Nanobody mutations at the surface of ferrous iron transport protein A

The binder covered a patch of strands and adjoining loops on bacterial ferrous iron transport protein A, a surface mixing aromatic, aliphatic, polar and charged side chains. All structures and binding outcomes here came from computer prediction, not measurement.

Target sequence: MRTSKVRSSSIWIWEEGKVPSRLRERLRPGQRVLLRVLRRLGEGRVLARVMGLQVVLESELPLSVGDTHWAIVGHLGDPIILRLCKAEGRGVDVLG

The binder was a 118-residue nanobody that started as: EVQLVESGGGLVQPGGSLRLSCAASGYGTSIFLYGWYRQAPGKGREFVAAITRRGRTRYADSVKGRFTISRDNSKNTVYLQMNSLRAEDTAVYYCAAFDDENVGKTYWGQGTQVTVSS

Co-folded model of the target and the binder:
Amino acid sequence: MRTSKVRSSSIWIWEEGKVPSRLRERLRPGQRVLLRVLRRLGEGRVLARVMGLQVVLESELPLSVGDTHWAIVGHLGDPIILRLCKAEGRGVDVLG
Amino acid sequence: EVQLVESGGGLVQPGGSLRLSCAASGYGTSIFLYGWYRQAPGKGREFVAAITRRGRTRYADSVKGRFTISRDNSKNTVYLQMNSLRAEDTAVYYCAAFDDENVGKTYWGQGTQVTVSS
Repeated sequence: MRTSKVRSSSIWIWEEGKVPSRLRERLRPGQRVLLRVLRRLGEGRVLARVMGLQVVLESELPLSVGDTHWAIVGHLGDPIILRLCKAEGRGVDVLG
Repeated sequence: EVQLVESGGGLVQPGGSLRLSCAASGYGTSIFLYGWYRQAPGKGREFVAAITRRGRTRYADSVKGRFTISRDNSKNTVYLQMNSLRAEDTAVYYCAAFDDENVGKTYWGQGTQVTVSS
């Protein structure tokens, strides 16, 4: 019987305004990118720098301001979905 | 492995309401995001609304204030309440589920037709 809750290692960026469209143009599926957390915005949202752009992303994991994370580009639709990499730098313990 | 079945579509007059349901079966605990999308004849599929595992919602500007997405975790079902319907809302509505373990994999239902017509 499965009763545990699993927090997602995925982060997602909604297409709102022009910045997410510009980010999408810079990304390819499967690409490894670095993100840096700049500011917490509440309710699971953070401002982060990705590929030279400041974007609002959502995460179920607690991301700390100033941290950097490697992530893999998964989905380039709406939303843009990235998966945080395991165990590299300040990784996410939930996955591993 | 996740299967999605939409229901609740139909024919309705302008100003009317419909409630769409999306029943999910299979491995639900790896799904972090459910969404509703729609596709009108001759157009691409467009985003309508989404809800996260924790219940945060997002809406397309064209439906804000008229549509409400919700979920019932005990029934593994996602709903789209559509009020104040307009002819422009006529489309096939699709439920989507985004899998955490297969980030490039999106699960889609077969769609349910919504027609708003006098």

Residues were numbered sequentially along each chain, not by an antibody scheme. Each round mutated the working design, the best binder so far, and was compared with it. Mutations carried forward only where stated.

Round 1 put tyrosines in place of Arg53 in CDR2 and Asp100 in CDR3, and the predicted interaction was far weaker. Arg53 had formed a salt bridge with target Glu60, while Asp100 had hydrogen-bonded to target Ser8 and Ser10. The variant had no reliable pose, and either loss could have been responsible.

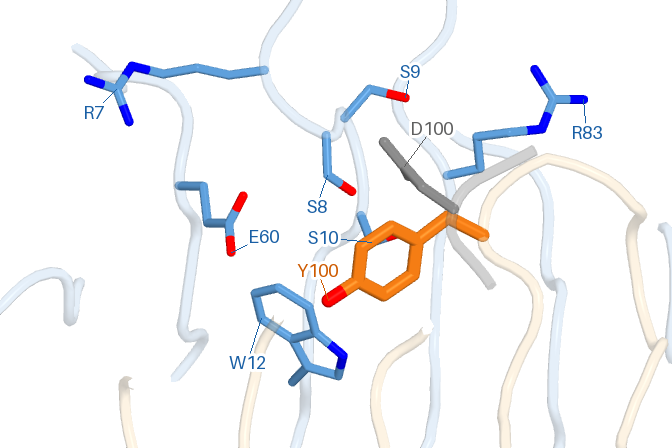
Tyrosine (orange) in place of Asp100 (gray), with target residues including Ser8, Ser10 and Arg83 in blue. The close-ups each come from a single predicted structure, whose polar contacts are dashed; the text goes by what most predictions agree on, which may be fewer bonds.

With tyrosine in place of Thr52 in CDR2, round 2 was predicted to bind like the working design. The ring kept threonine's packing on target Trp12 and added hydrogen bonds to target Trp14 and Glu58. There was evidently room for it, but the extra contacts brought no clear benefit.

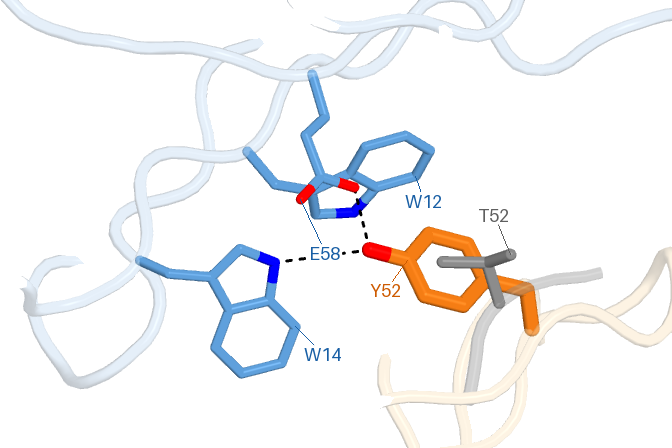
Tyrosine in place of Thr52, with target Trp12, Trp14 and Glu58.

Round 3, tyrosine in place of Thr29 in CDR1 and serine in place of Thr52, gave a predicted gain in affinity. Neither residue at 29 made steady contact, and serine only grazed target Trp12, where threonine had packed. The contacts did not explain the gain. Both mutations entered the working design.

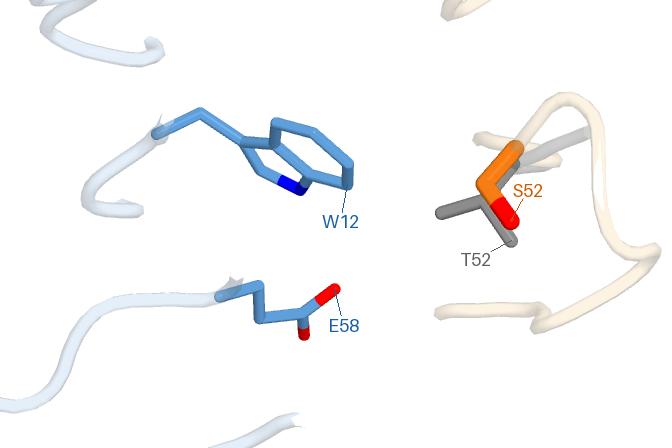
Serine in place of Thr52, with target Trp12 and Glu58.

In round 4, leucine in place of Asp100 rendered the binder far less potent in the model. Aspartate had hydrogen-bonded to target Ser8 and Ser10 and paired with target Lys5. Leucine merely rested against Ser10, and the pose shifted. This single mutation suggested that the serine hydroxyls needed a polar partner.

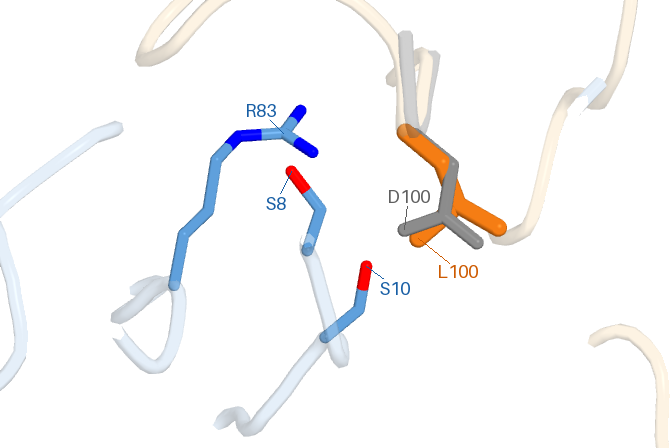
Leucine in place of Asp100, with target Ser8, Ser10 and Arg83 and the old binder laid onto the new pose.

Round 5 introduced isoleucine in place of Phe32 in CDR1 and tryptophan in place of Asp100, which sharply lowered predicted binding. No dependable pose emerged. Phe32 had packed on target Ser10, Trp12 and Ile81, but its importance could not be separated from that of the lost aspartate.

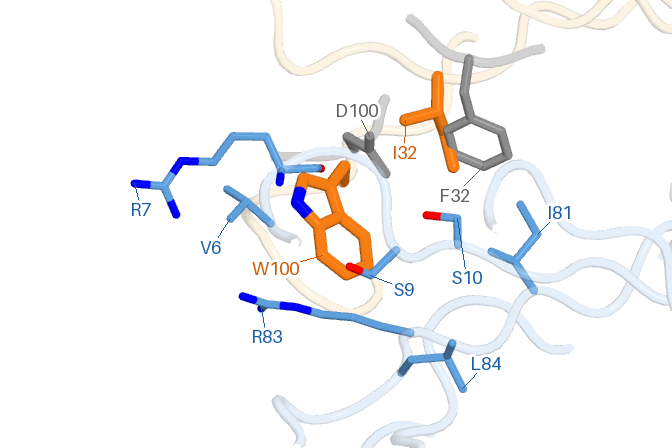
Tryptophan in place of Asp100 and isoleucine in place of Phe32, with target Ser9, Ser10, Ile81 and Arg83.

Carrying isoleucine in place of Arg58 in CDR2 and serine in place of Asp100, the round 6 binder formed a weaker predicted interaction. Isoleucine still packed on target Trp14 but lost the salt bridge to target Glu16. Serine scarcely reached target Ser8 and Ser10, so a short, neutral polar group seemed a poor substitute for the carboxylate, though either mutation could have mattered.

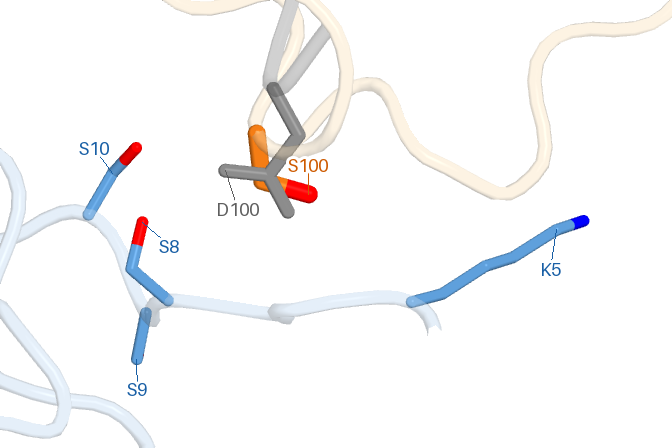
Serine in place of Asp100, with target Lys5, Ser8, Ser9 and Ser10.

With threonine in place of Arg54 in CDR2 and isoleucine in place of Val103 in CDR3, round 7 was predicted to bind far better. Threonine packed on target Glu60, as arginine had. Isoleucine kept valine's contacts with target Gly74, Ile81 and Arg83 and added a backbone-to-backbone hydrogen bond with target His75. Its extra carbon may have seated the loop better, although neither mutation was tested alone. Both were kept.

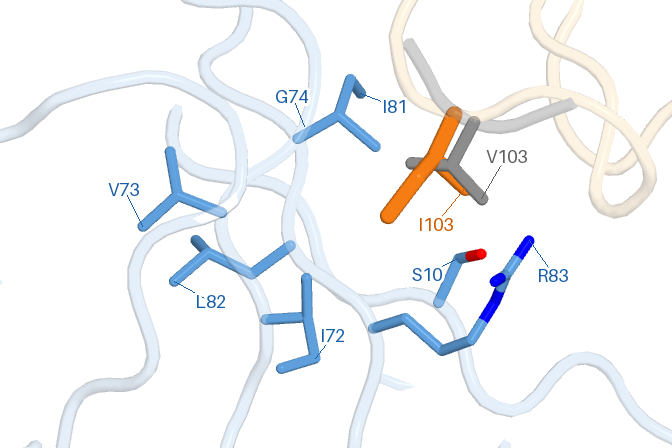
Isoleucine in place of Val103, with target Gly74, Ile81 and Arg83.

Round 8, valine in place of Ile103 and leucine in place of Lys105 in CDR3, gave a large predicted loss in affinity. Valine lost contact with target Gly74 and the backbone bond to target His75. Leucine made no lasting contact where lysine had brushed His75. Binder Asp100 and Thr106 also lost hydrogen bonds, suggesting a loosened loop.

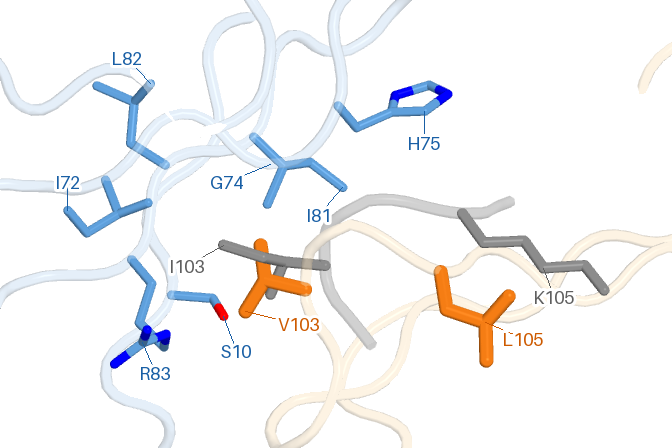
Valine in place of Ile103 and leucine in place of Lys105, with target Gly74, His75, Ile81 and Arg83.

In round 9, histidine in place of Arg58 and valine in place of Ile103 left the binder less potent in the model. Histidine stayed on target Trp14 without the salt bridge to target Glu16, and valine packed only on target Arg83. The same CDR3 hydrogen bonds disappeared as in round 8, pointing to the shared valine without isolating it.

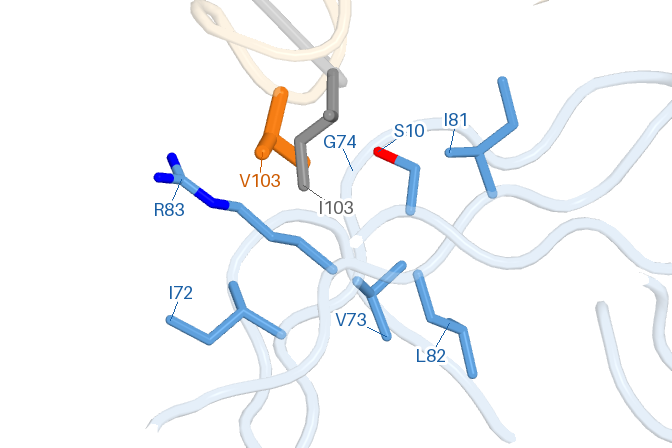
Valine in place of Ile103, with target Gly74, Ile81 and Arg83.

Introducing lysine in place of Glu101 and phenylalanine in place of Asn102 in round 10 greatly reduced predicted binding. Both original CDR3 residues had lightly touched target Arg83. Phenylalanine did likewise, and lysine made a backbone hydrogen bond to it, but binder Ile103 lost its hold on target His75 and Ile81. A positive charge beside the arginine, or the bulky ring, may have disturbed the loop.

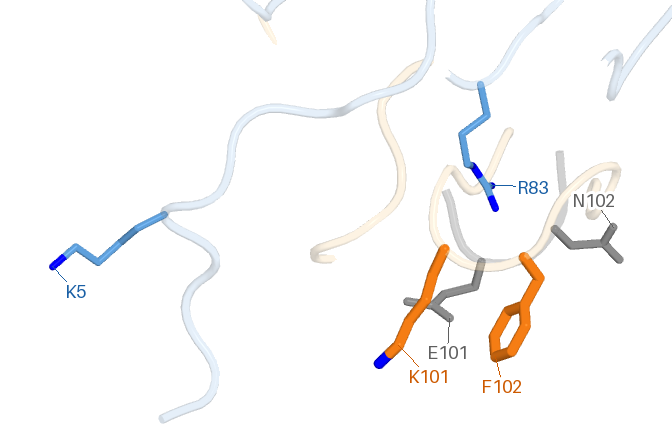
Lysine in place of Glu101 and phenylalanine in place of Asn102, with target Lys5 and Arg83.

Carrying alanine in place of Ser52 and tyrosine in place of Phe98 in CDR3, the round 11 binder had a weaker modelled interaction. Alanine packed on target Trp12, as serine by then did, and tyrosine kept the ring's contacts with target Pro79 and Ile81. The unchanged contacts left the decline unexplained.

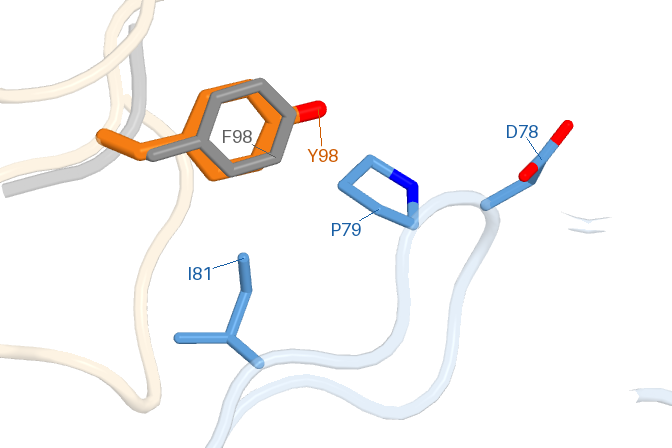
Tyrosine in place of Phe98, with target Asp78, Pro79 and Ile81.

With leucine in place of Arg56 in CDR2 and glutamate in place of Asp100, round 12 was expected to bind about as well as the working design. Leucine traded bonds to target Glu43 and Glu58 for packing on target Gly44 and Glu60, while binder residues 52 to 54 gained hydrogen bonds to Glu60. The new glutamate bonded to target Ser8 and Arg83 but no longer Ser10. Keeping the carboxylate probably helped, although the CDR2 contacts could have masked a cost.

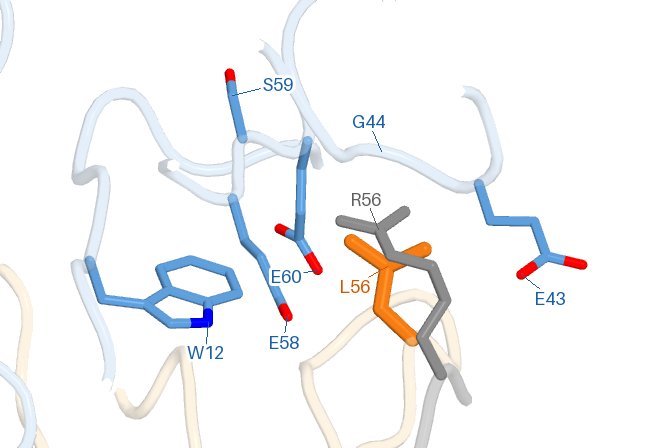
Leucine in place of Arg56, with target Glu43, Gly44, Glu58 and Glu60.

Round 13, threonine in place of Leu33 in CDR1 and aspartate in place of Glu101, brought a steep loss in predicted affinity. No credible pose was found. Leu33 had packed on target Trp12, Trp14 and Pro79, whereas Glu101 had only skimmed target Arg83. Losing the hydrophobic leucine was the likelier cause, though this was not isolated.

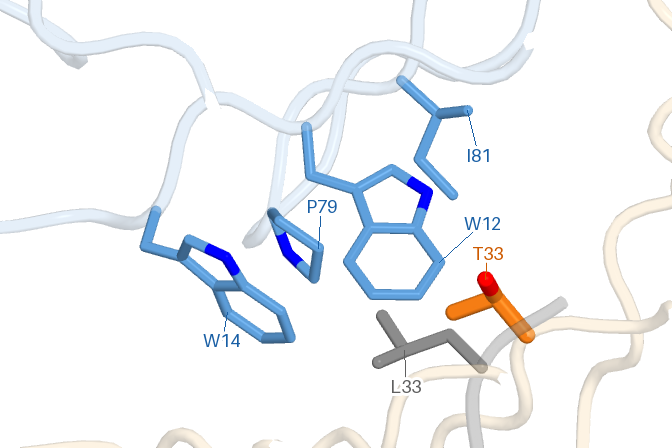
Threonine in place of Leu33, with target Trp12, Trp14, Pro79 and Ile81.

In round 14, phenylalanine in place of Gly104 in CDR3 made the binder more potent in the model. Glycine had hardly touched target Gly74 and His75, while the ring packed on target Pro29, Gly30 and Gly74. Glycines leave backbone exposed, and a flat ring probably covered that surface well. This mutation joined the working design.

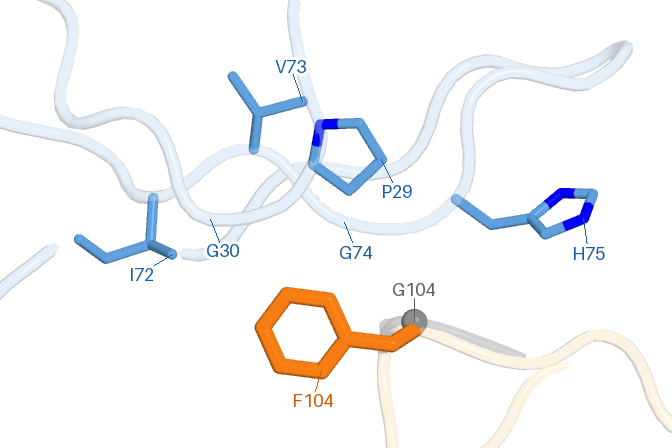
Phenylalanine in place of Gly104, with target Pro29, Gly30 and Gly74.

Introducing tyrosine in place of Phe98 alone in round 15 left predicted binding essentially intact. Both rings packed on target Pro79 and Ile81, and the hydroxyl found no partner. This suggested that alanine at 52 had caused the decline in round 11, although the working design had since changed.

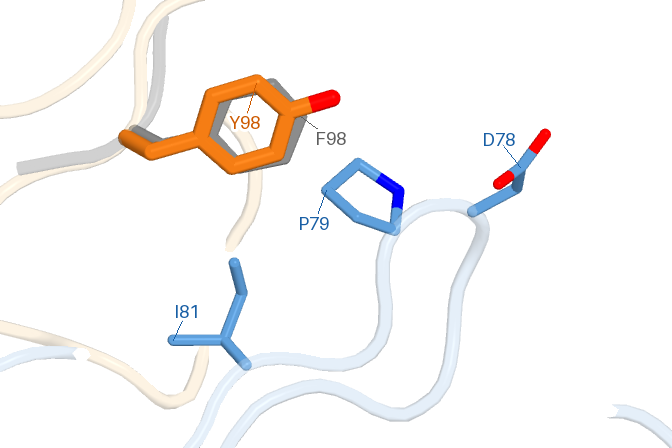
Tyrosine in place of Phe98, with target Asp78, Pro79 and Ile81.

Carrying threonine in place of Tyr34 in CDR1, the round 16 binder roughly matched the working design's predicted interaction. Neither side chain touched the target steadily, which probably explained the tolerance.

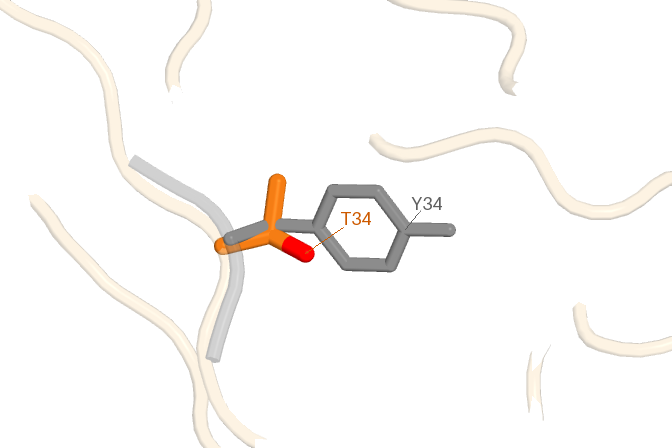
Threonine in place of Tyr34, with no target residue close enough to draw.

With glycine in place of Ser30 in CDR1 and threonine in place of Ile103, round 17 was predicted to bind far worse. Glycine gave up only a faint contact with target Arg2. Threonine lost isoleucine's packing and its bond to target His75, only brushing target Arg83, and binder Phe104 left target Pro29 and Gly30. The smaller, polar side chain probably anchored the loop poorly, though added flexibility from glycine could have contributed.

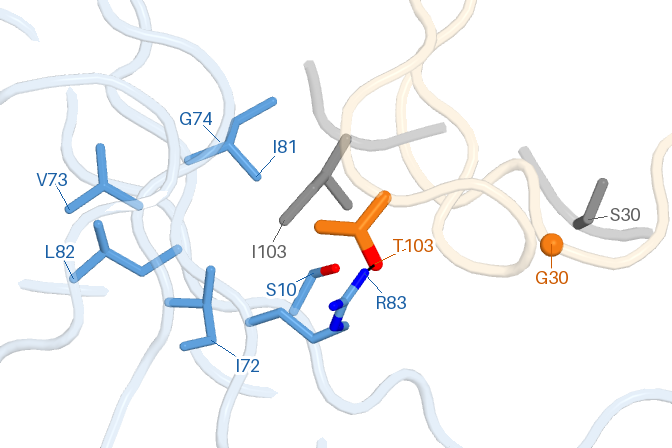
Threonine in place of Ile103 and glycine in place of Ser30, with target Gly74, Ile81 and Arg83.

The best design came from round 14 and carried Tyr29, Ser52, Thr54, Ile103 and Phe104. It had a confidently modelled interface and was predicted to bind far better than the starting nanobody.

Final sequence: EVQLVESGGGLVQPGGSLRLSCAASGYGYSIFLYGWYRQAPGKGREFVAAISRTGRTRYADSVKGRFTISRDNSKNTVYLQMNSLRAEDTAVYYCAAFDDENIFKTYWGQGTQVTVSS

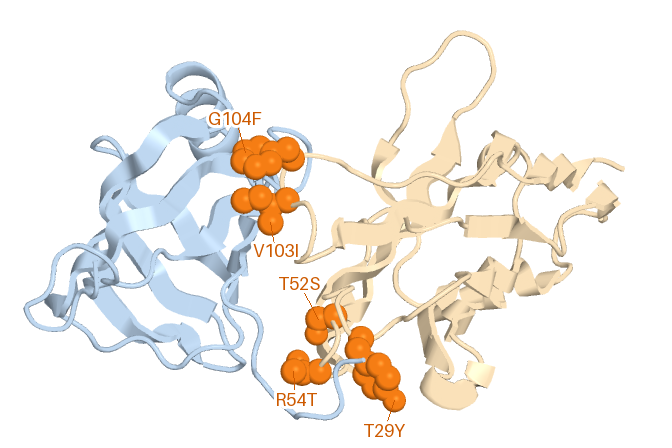
The final complex, with the target pale blue, the binder pale orange and side chains that differ from the start as orange spheres.

Overall, the predictions favored a well-seated CDR3, with a carboxylate at 100 facing target Ser8 and Ser10, isoleucine at 103 against target Gly74, Ile81 and Arg83, and phenylalanine at 104 over target Pro29 and Gly30. Either phenylalanine or tyrosine served at 98. Evidence from paired mutations also favored keeping hydrophobic Phe32 and Leu33 on the target's tryptophan patch, and Arg53 and Arg58 opposite target Glu60 and Glu16. Position 34 tolerated a smaller side chain.

The predictions argued most directly against a hydrophobic residue at 100. Smaller side chains at 103, a polar one at 33, and lysine at 101 together with phenylalanine at 102 also looked best avoided.